# Fitting a nanobody to a bacterial ADP-ribosylglycohydrolase family protein

The binder covers a patch made mostly of loops, with exposed backbone, hydrophobic side chains and a helix along one edge. The patch belongs to a bacterial ADP-ribosylglycohydrolase family protein, and the binder is a nanobody. Every structure and outcome here is a computed prediction, and none has been measured.

Target: MFGAIIGDTVGSIYEGQQARIKTKDFPFFGLACRYTDDSVCTAAVADILLHNLPPAETMQKWCRTHPRRGYSRIFTQWVYLDEPEPYNLFYNGAAMRVSPAAFLNREELNTALAASDKVTEITHNHPEGMKGARATTHAIWLAFHGESPDSIRKVITAEYGYELSQTVDEIRQHYAFDMTCQGTVPPAIACALEATSFEDAVRNAVSLGGDSDTLAAIAGPIAEALHGIPDEIREQAESRYLTDALGAPQDVLSITREMYQAAAERK

Starting nanobody: QLQLVESGGGLVQAGGSLRLSCTASGSANQMGWFRQGPGKEREFVAVIDLSSGITYYVDSVKGRFTISRDNAKNTLYLQMNSLKSEDTAVYYCAAQKIIGGIETDYWGKGTRVTVSS

Here is the predicted structure of the unmutated complex.
Amino acid sequence: MFGAIIGDTVGSIYEGQQARIKTKDFPFFGLACRYTDDSVCTAAVADILLHNLPPAETMQKWCRTHPRRGYSRIFTQWVYLDEPEPYNLFYNGAAMRVSPAAFLNREELNTALAASDKVTEITHNHPEGMKGARATTHAIWLAFHGESPDSIRKVITAEYGYELSQTVDEIRQHYAFDMTCQGTVPPAIACALEATSFEDAVRNAVSLGGDSDTLAAIAGPIAEALHGIPDEIREQAESRYLTDALGAPQDVLSITREMYQAAAERK
Amino acid sequence: QLQLVESGGGLVQAGGSLRLSCTASGSANQMGWFRQGPGKEREFVAVIDLSSGITYYVDSVKGRFTISRDNAKNTLYLQMNSLKSEDTAVYYCAAQKIIGGIETDYWGKGTRVTVSS
């Protein structure tokens, strides 16, 4: 879960049309970095799964208490409906928020995938949206079970039909901004699987020059499961970016800590 | 210790212009402007990455504000055009320097901008 939040935060200043970069040579925590809707939605997913809460209503509550975090127009409309219905989206918002499904459900793959579906289908119930969320959850789950990057690549390719054979350098040469799951999830997985560390994975994702915070929010949890997150990086993220809602009912840092506590107890 | 000294704040009529300056005592990797309006949280305004030259702006100031730097003088500027009453705030210069692989943030004391209607 920290992997998704840190990825979102690091990538947040590089997502805009004039701000995209094609290099790994940037300050990891930029001056204007902040967590965005990617992190708020991930926190909402954690709350839903930890407390067995109604998915749609809980997602709406979290997003309403964190306004102006960069939500899309169609998602904002859904957030304020009295009776929210899925709107058949295949955008990468499906995959960016699902990491708690794998973190909280390490014993059985099918339980992790069912948790992923539960929190995806409330908005992104298009087959490509559901598939992108499942593939992200599955990759994190395999990484927690000690599977090698090559083994994860083979399994995800076989199960979801994604093209994962290109290197990050090859992808970077041709990759352009893409909001779809099918255009975001495979490159993000490739960034994580090629990486030598958590920081390297996030730098890989941002360097593609796409939807940088979402690419990094997907790659980050996979890299967290493979490599862990250095204490210095985690502590900086907490102190710099996660204290703005401290003590509020929808506090991103508090729910994140609760999720890791619960995940540790379920081992 | 990097020191930042802001100047150029003042009273201006709506629709008017101001240029803020921030002099840094040394080099930085990124520099930017933040502001705090009456009864509001401090918010991001603009940042420049000093190696790439890439700039970012909060949406409410895009097309009105321009961040720039004079490398020879270690001075950051914020050109503020078409000012609105909502732009009334204390404006803080900020800089980030990487020391031993660690991002360290530095803040100025601020300069006050008041936009009268």

Numbering is sequential along each chain and follows no antibody scheme. Binder Gln30, Phe34, Val47, Ala94 and Gln96 gather around target Leu31, while binder Asp105 forms a salt bridge with target Arg240. Each variant is built on and compared with the template, the best design so far.

## 1. Tyr56Trp

Problem: Binder Tyr56, just past CDR2, touches target Ile13, Tyr14 and Ala19 and hydrogen-bonds to the Ile13 backbone. What does a larger ring do?

Solution: Tyr56Trp scores far above the template and replaces it. Tryptophan keeps the Ile13 and Tyr14 interactions and trades Ala19 for target Ala32, while binder Ile102 leaves target Glu232. The broader ring probably covers this hydrophobic patch better.

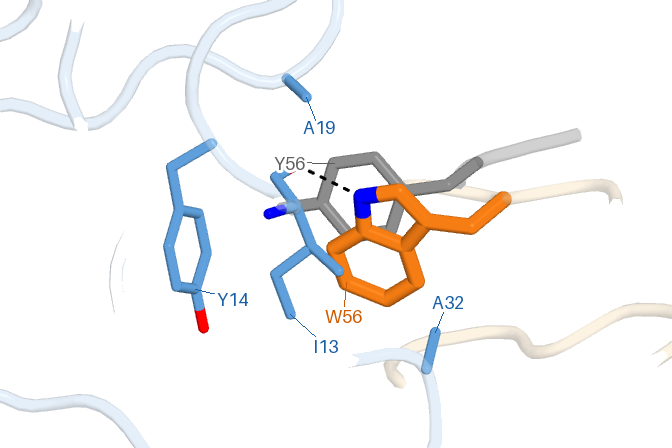
Tyr56Trp, old side chain gray and new orange, with target Ile13, Tyr14, Ala19 and Ala32 in blue. Here and below, any dashes link polar atoms that lie close in one sampled model; the text goes by what most predictions agree on, which may be fewer bonds.

## 2. Ile102Leu

Problem: Binder Ile102, in CDR3, now lacks a consistent partner. Does moving its branch point matter?

Solution: The variant scores level with the template, which stays. Leucine reaches target Glu232 while binder Trp56 loses target Tyr14, changes that may cancel.

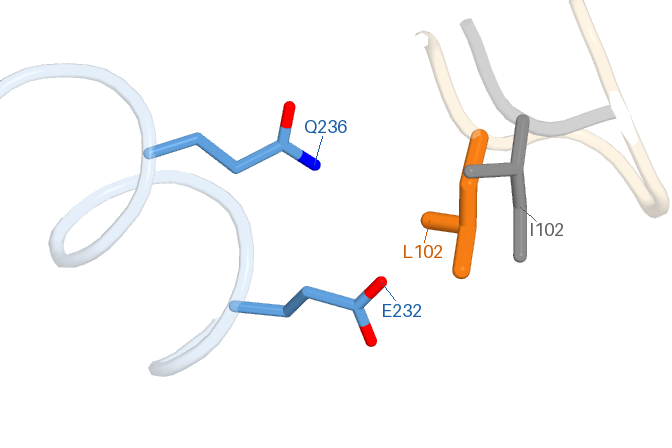
Ile102Leu with target Glu232 and Gln236.

## 3. Val47Ile

Problem: Binder Val47, at the start of CDR2, rests against target Leu31 and Ala32. What follows from an extra carbon?

Solution: This mutation is predicted to destabilize the complex greatly and is dropped. Isoleucine keeps Leu31 but loses Ala32, and the binder shifts, suggesting little spare room.

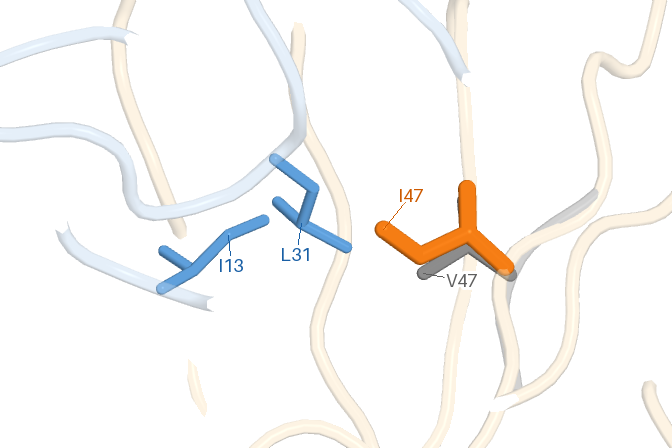
Val47Ile with target Ile13 and Leu31, the old binder overlaid on the new pose.

## 4. Gln30Glu

Problem: Binder Gln30, in CDR1, touches target Pro27 and Leu31 and hydrogen-bonds to the Leu31 backbone. How does an acid of similar shape compare?

Solution: It scores far below the template and is discarded. The variant cannot be placed reliably, so its contacts are unknown. Charged glutamate cannot donate a hydrogen bond and is costly to bury, which may explain the loss.

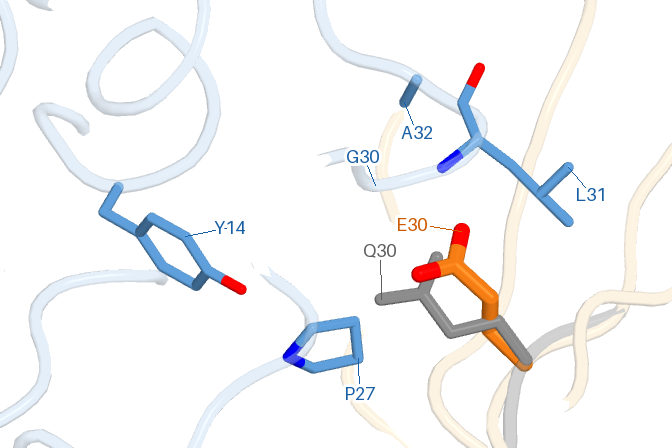
Gln30Glu overlaid on the template's pose, with target Tyr14, Pro27, Gly30, Leu31 and Ala32.

## 5. Ile54Tyr

Problem: Binder Ile54, in CDR2, leans on target Ala19. What happens with a polar aromatic side chain?

Solution: Ile54Tyr scores below the template, so isoleucine stays. Tyrosine touches target Gln18 and Ala19 and hydrogen-bonds to their backbones, and binder Ile102 regains target Glu232. These added contacts do not explain the decline.

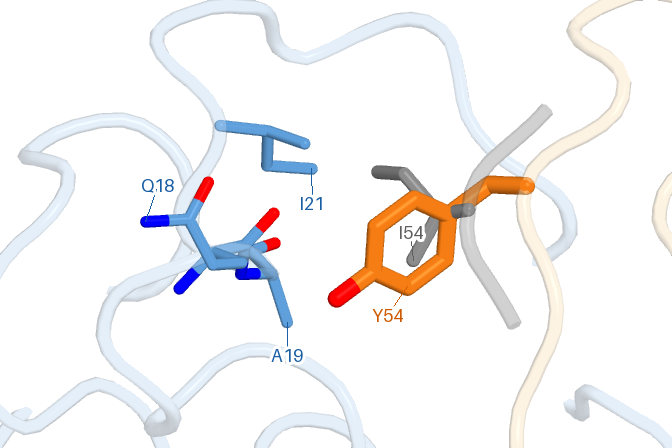
Ile54Tyr with target Gln18, Ala19 and Ile21.

## 6. Ile54Gly

Problem: What if binder Ile54, the partner of target Ala19, has its side chain removed?

Solution: Removal is predicted to destabilize the complex severely and is not kept. Glycine makes no lasting contact, so lost packing and a looser loop are plausible causes.

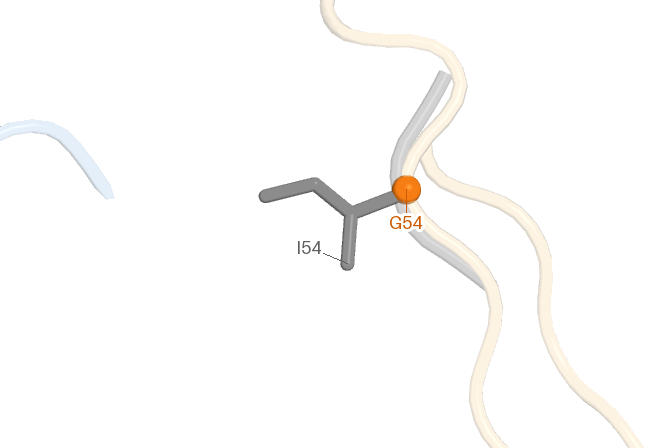
Ile54Gly, the old binder overlaid on the new pose, with no target residue close enough to show.

## 7. Ser52Leu

Problem: Binder Ser52, in CDR2, has no regular contact with the target. How does leucine fare there?

Solution: Scoring above the template, this variant takes its place. Leucine finds no regular partner either, so contacts leave the gain unexplained.

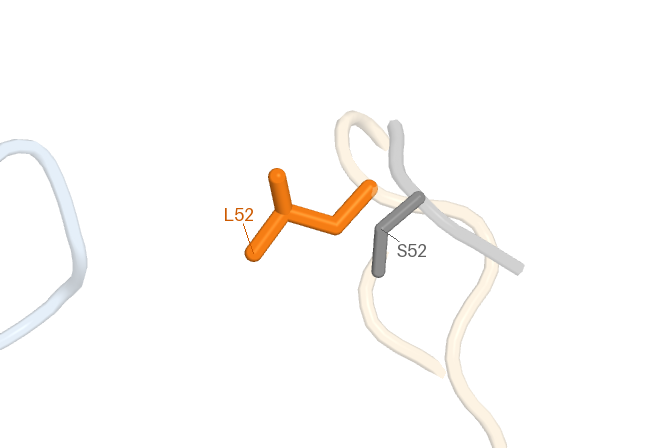
Ser52Leu, with no target residue near enough to draw.

## 8. Ile54Phe/Glu103Tyr

Problem: Binder Ile54 touches target Ala19. In CDR3, binder Glu103 lies against target Phe28 and Phe29 and hydrogen-bonds to their backbones, while its own backbone bonds to target Arg240. What if both positions turn aromatic?

Solution: The pair scores below the template and is set aside. Phe54 loses Ala19. Tyr103 touches target Pro27, Phe29 and Arg240 and adds a backbone bond to target Gln236, but gives up the hydrogen bond to Phe29. Either mutation could be responsible.

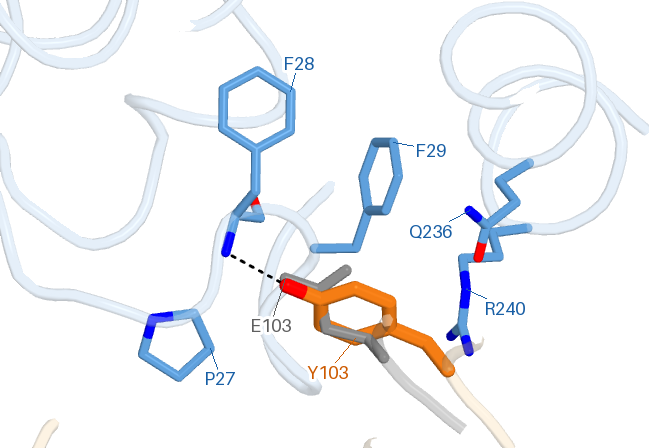
Glu103Tyr with target Pro27, Phe28, Phe29, Gln236 and Arg240.

## 9. Gln30Glu

Problem: With Leu52 in the template, binder Gln30 still touches target Pro27 and Leu31 and bonds to the latter's backbone. What does glutamate do now?

Solution: Again it is predicted to destabilize the complex greatly, and glutamine stays. No dependable pose emerges, which strengthens the case for a neutral amide.

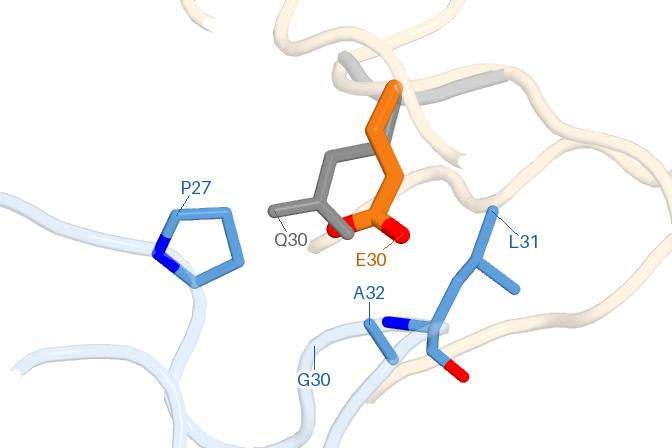
Gln30Glu overlaid on the template's pose, with target Pro27, Gly30, Leu31 and Ala32.

## 10. Val47Ile

Problem: Binder Val47 still meets target Leu31 and Ala32. How does isoleucine fare in this template?

Solution: It scores below the template, less sharply than before, and valine remains. Its own contacts survive, but binder Trp56 trades target Ala32 for Ala19, and binder Glu103 loses its backbone bond to target Arg240. The added bulk seems to disturb the wider fit.

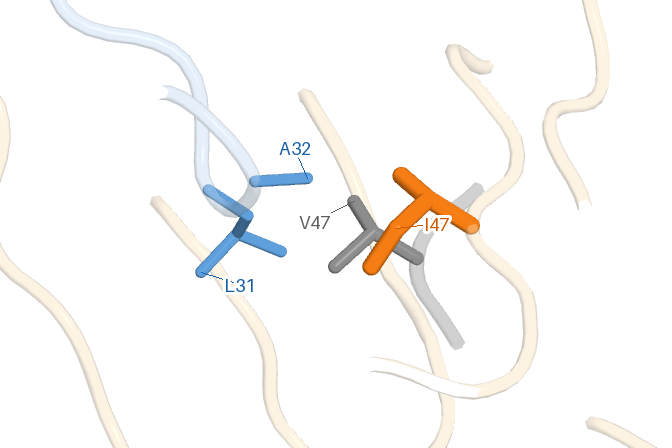
Val47Ile with target Leu31 and Ala32.

## 11. Ser51Asn/Ala95Leu

Problem: Binder Ser51, in CDR2, has no persistent target contact, and binder Ala95, at the base of CDR3, only grazes target Leu31. What comes of changing both?

Solution: Together the mutations are predicted to stabilize the complex, and both enter the template. Neither new residue holds a target contact. An effect on loop shape is conceivable, but neither can be credited alone.

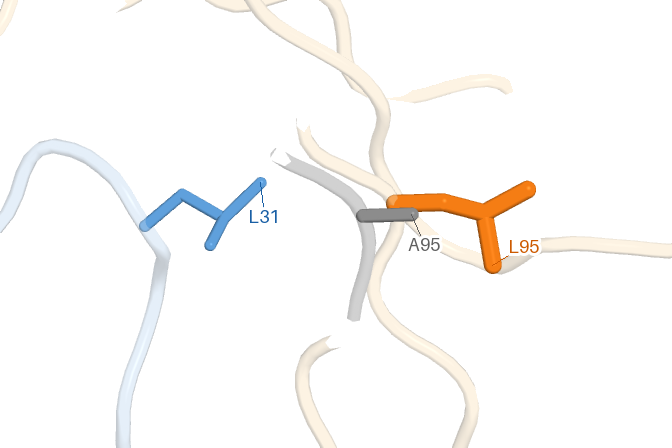
Ala95Leu with target Leu31.

## 12. Ala94Trp

Problem: Binder Ala94, just before CDR3, now only brushes target Leu31. What does a much larger side chain do?

Solution: Ala94Trp scores far below the template and is rejected. Its placement is uncertain, but tryptophan probably crowds the space that Leu31 occupies.

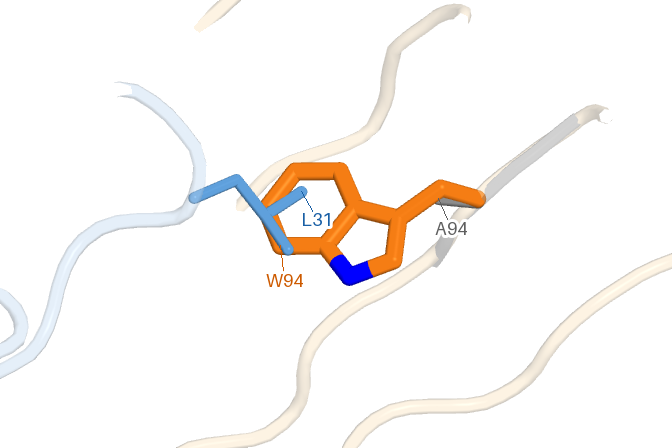
Ala94Trp overlaid on the template's pose, with target Leu31.

## 13. Glu103Asp

Problem: Binder Glu103 touches and hydrogen-bonds to target Phe28 and Phe29, and its backbone bonds to target Arg240. How does the same charge on a shorter chain compare?

Solution: Shortening is predicted to destabilize the complex strongly, so glutamate stays. Aspartate retains only the hydrogen bond to the Phe29 backbone, suggesting that reach matters here.

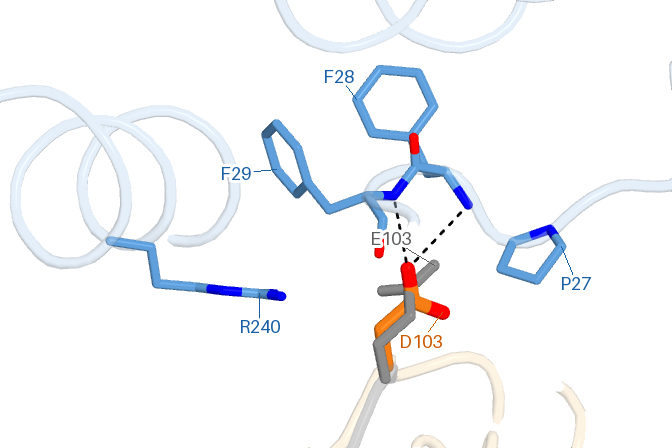
Glu103Asp with target Pro27, Phe28, Phe29 and Arg240.

## 14. Trp56Tyr

Problem: Binder Trp56 covers target Ile13, Tyr14 and Ala32 and bonds to the Ile13 backbone. What does tyrosine do now that other positions have changed?

Solution: The reversal scores below the template, and tryptophan is retained. Tyrosine touches target Tyr14 and Ala19 but loses Ile13 and Ala32. Binder Ile54 and Ile98 lose target Ala19 and Pro27 respectively, and binder Glu41 nears the like-charged target Asp244. The larger ring may help seat the whole nanobody.

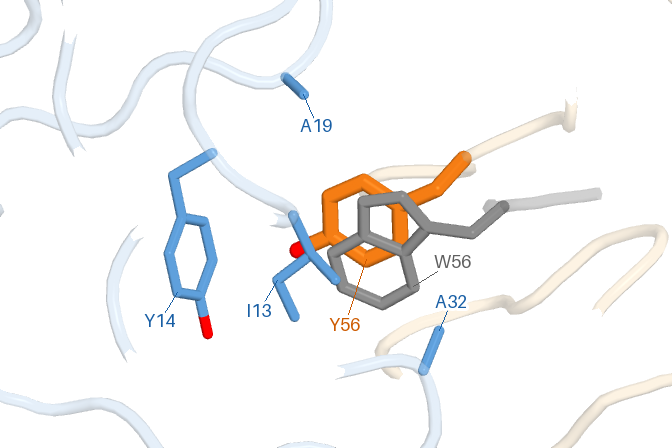
Trp56Tyr with target Ile13, Tyr14, Ala19 and Ala32.

## What this target wants

The best design carries Ser51Asn/Ser52Leu/Tyr56Trp/Ala95Leu. It scores far above the start, with a confidently predicted interface.

Final nanobody: QLQLVESGGGLVQAGGSLRLSCTASGSANQMGWFRQGPGKEREFVAVIDLNLGITWYVDSVKGRFTISRDNAKNTLYLQMNSLKSEDTAVYYCALQKIIGGIETDYWGKGTRVTVSS

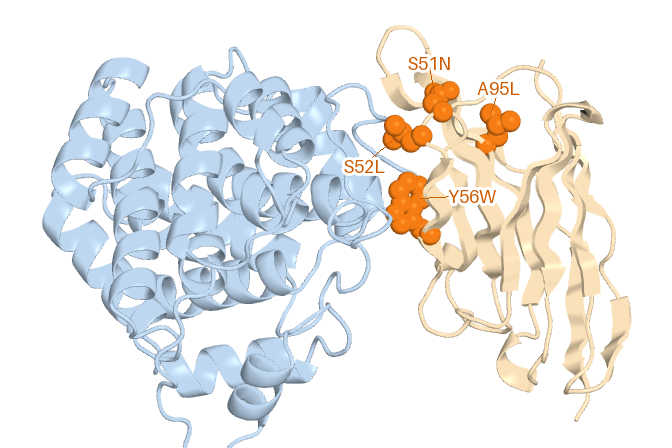
The final complex, target pale blue and binder pale orange, with side chains that differ from the start as orange spheres.

The predictions favor a close fit around target Leu31 and Ala32, built from binder Gln30, Phe34, Phe44, Val47 and Gln96. They prefer a neutral amide at binder position 30, valine at 47 and a small residue at 94. Nearby, they favor tryptophan at 56 against target Ile13 and Tyr14, and aliphatic isoleucine at 54 against target Ala19.

In CDR3, binder Ile98 covers target Pro27, the long Glu103 reaches the backbone of target Phe28 and Phe29, and Asp105 pairs with target Arg240. Positions without direct contacts can also bring predicted gains, as Leu52 shows. The changes to avoid, by these predictions, are an acid at 30, extra bulk at 47 or 94, glycine or tyrosine at 54, and a shorter side chain at 103.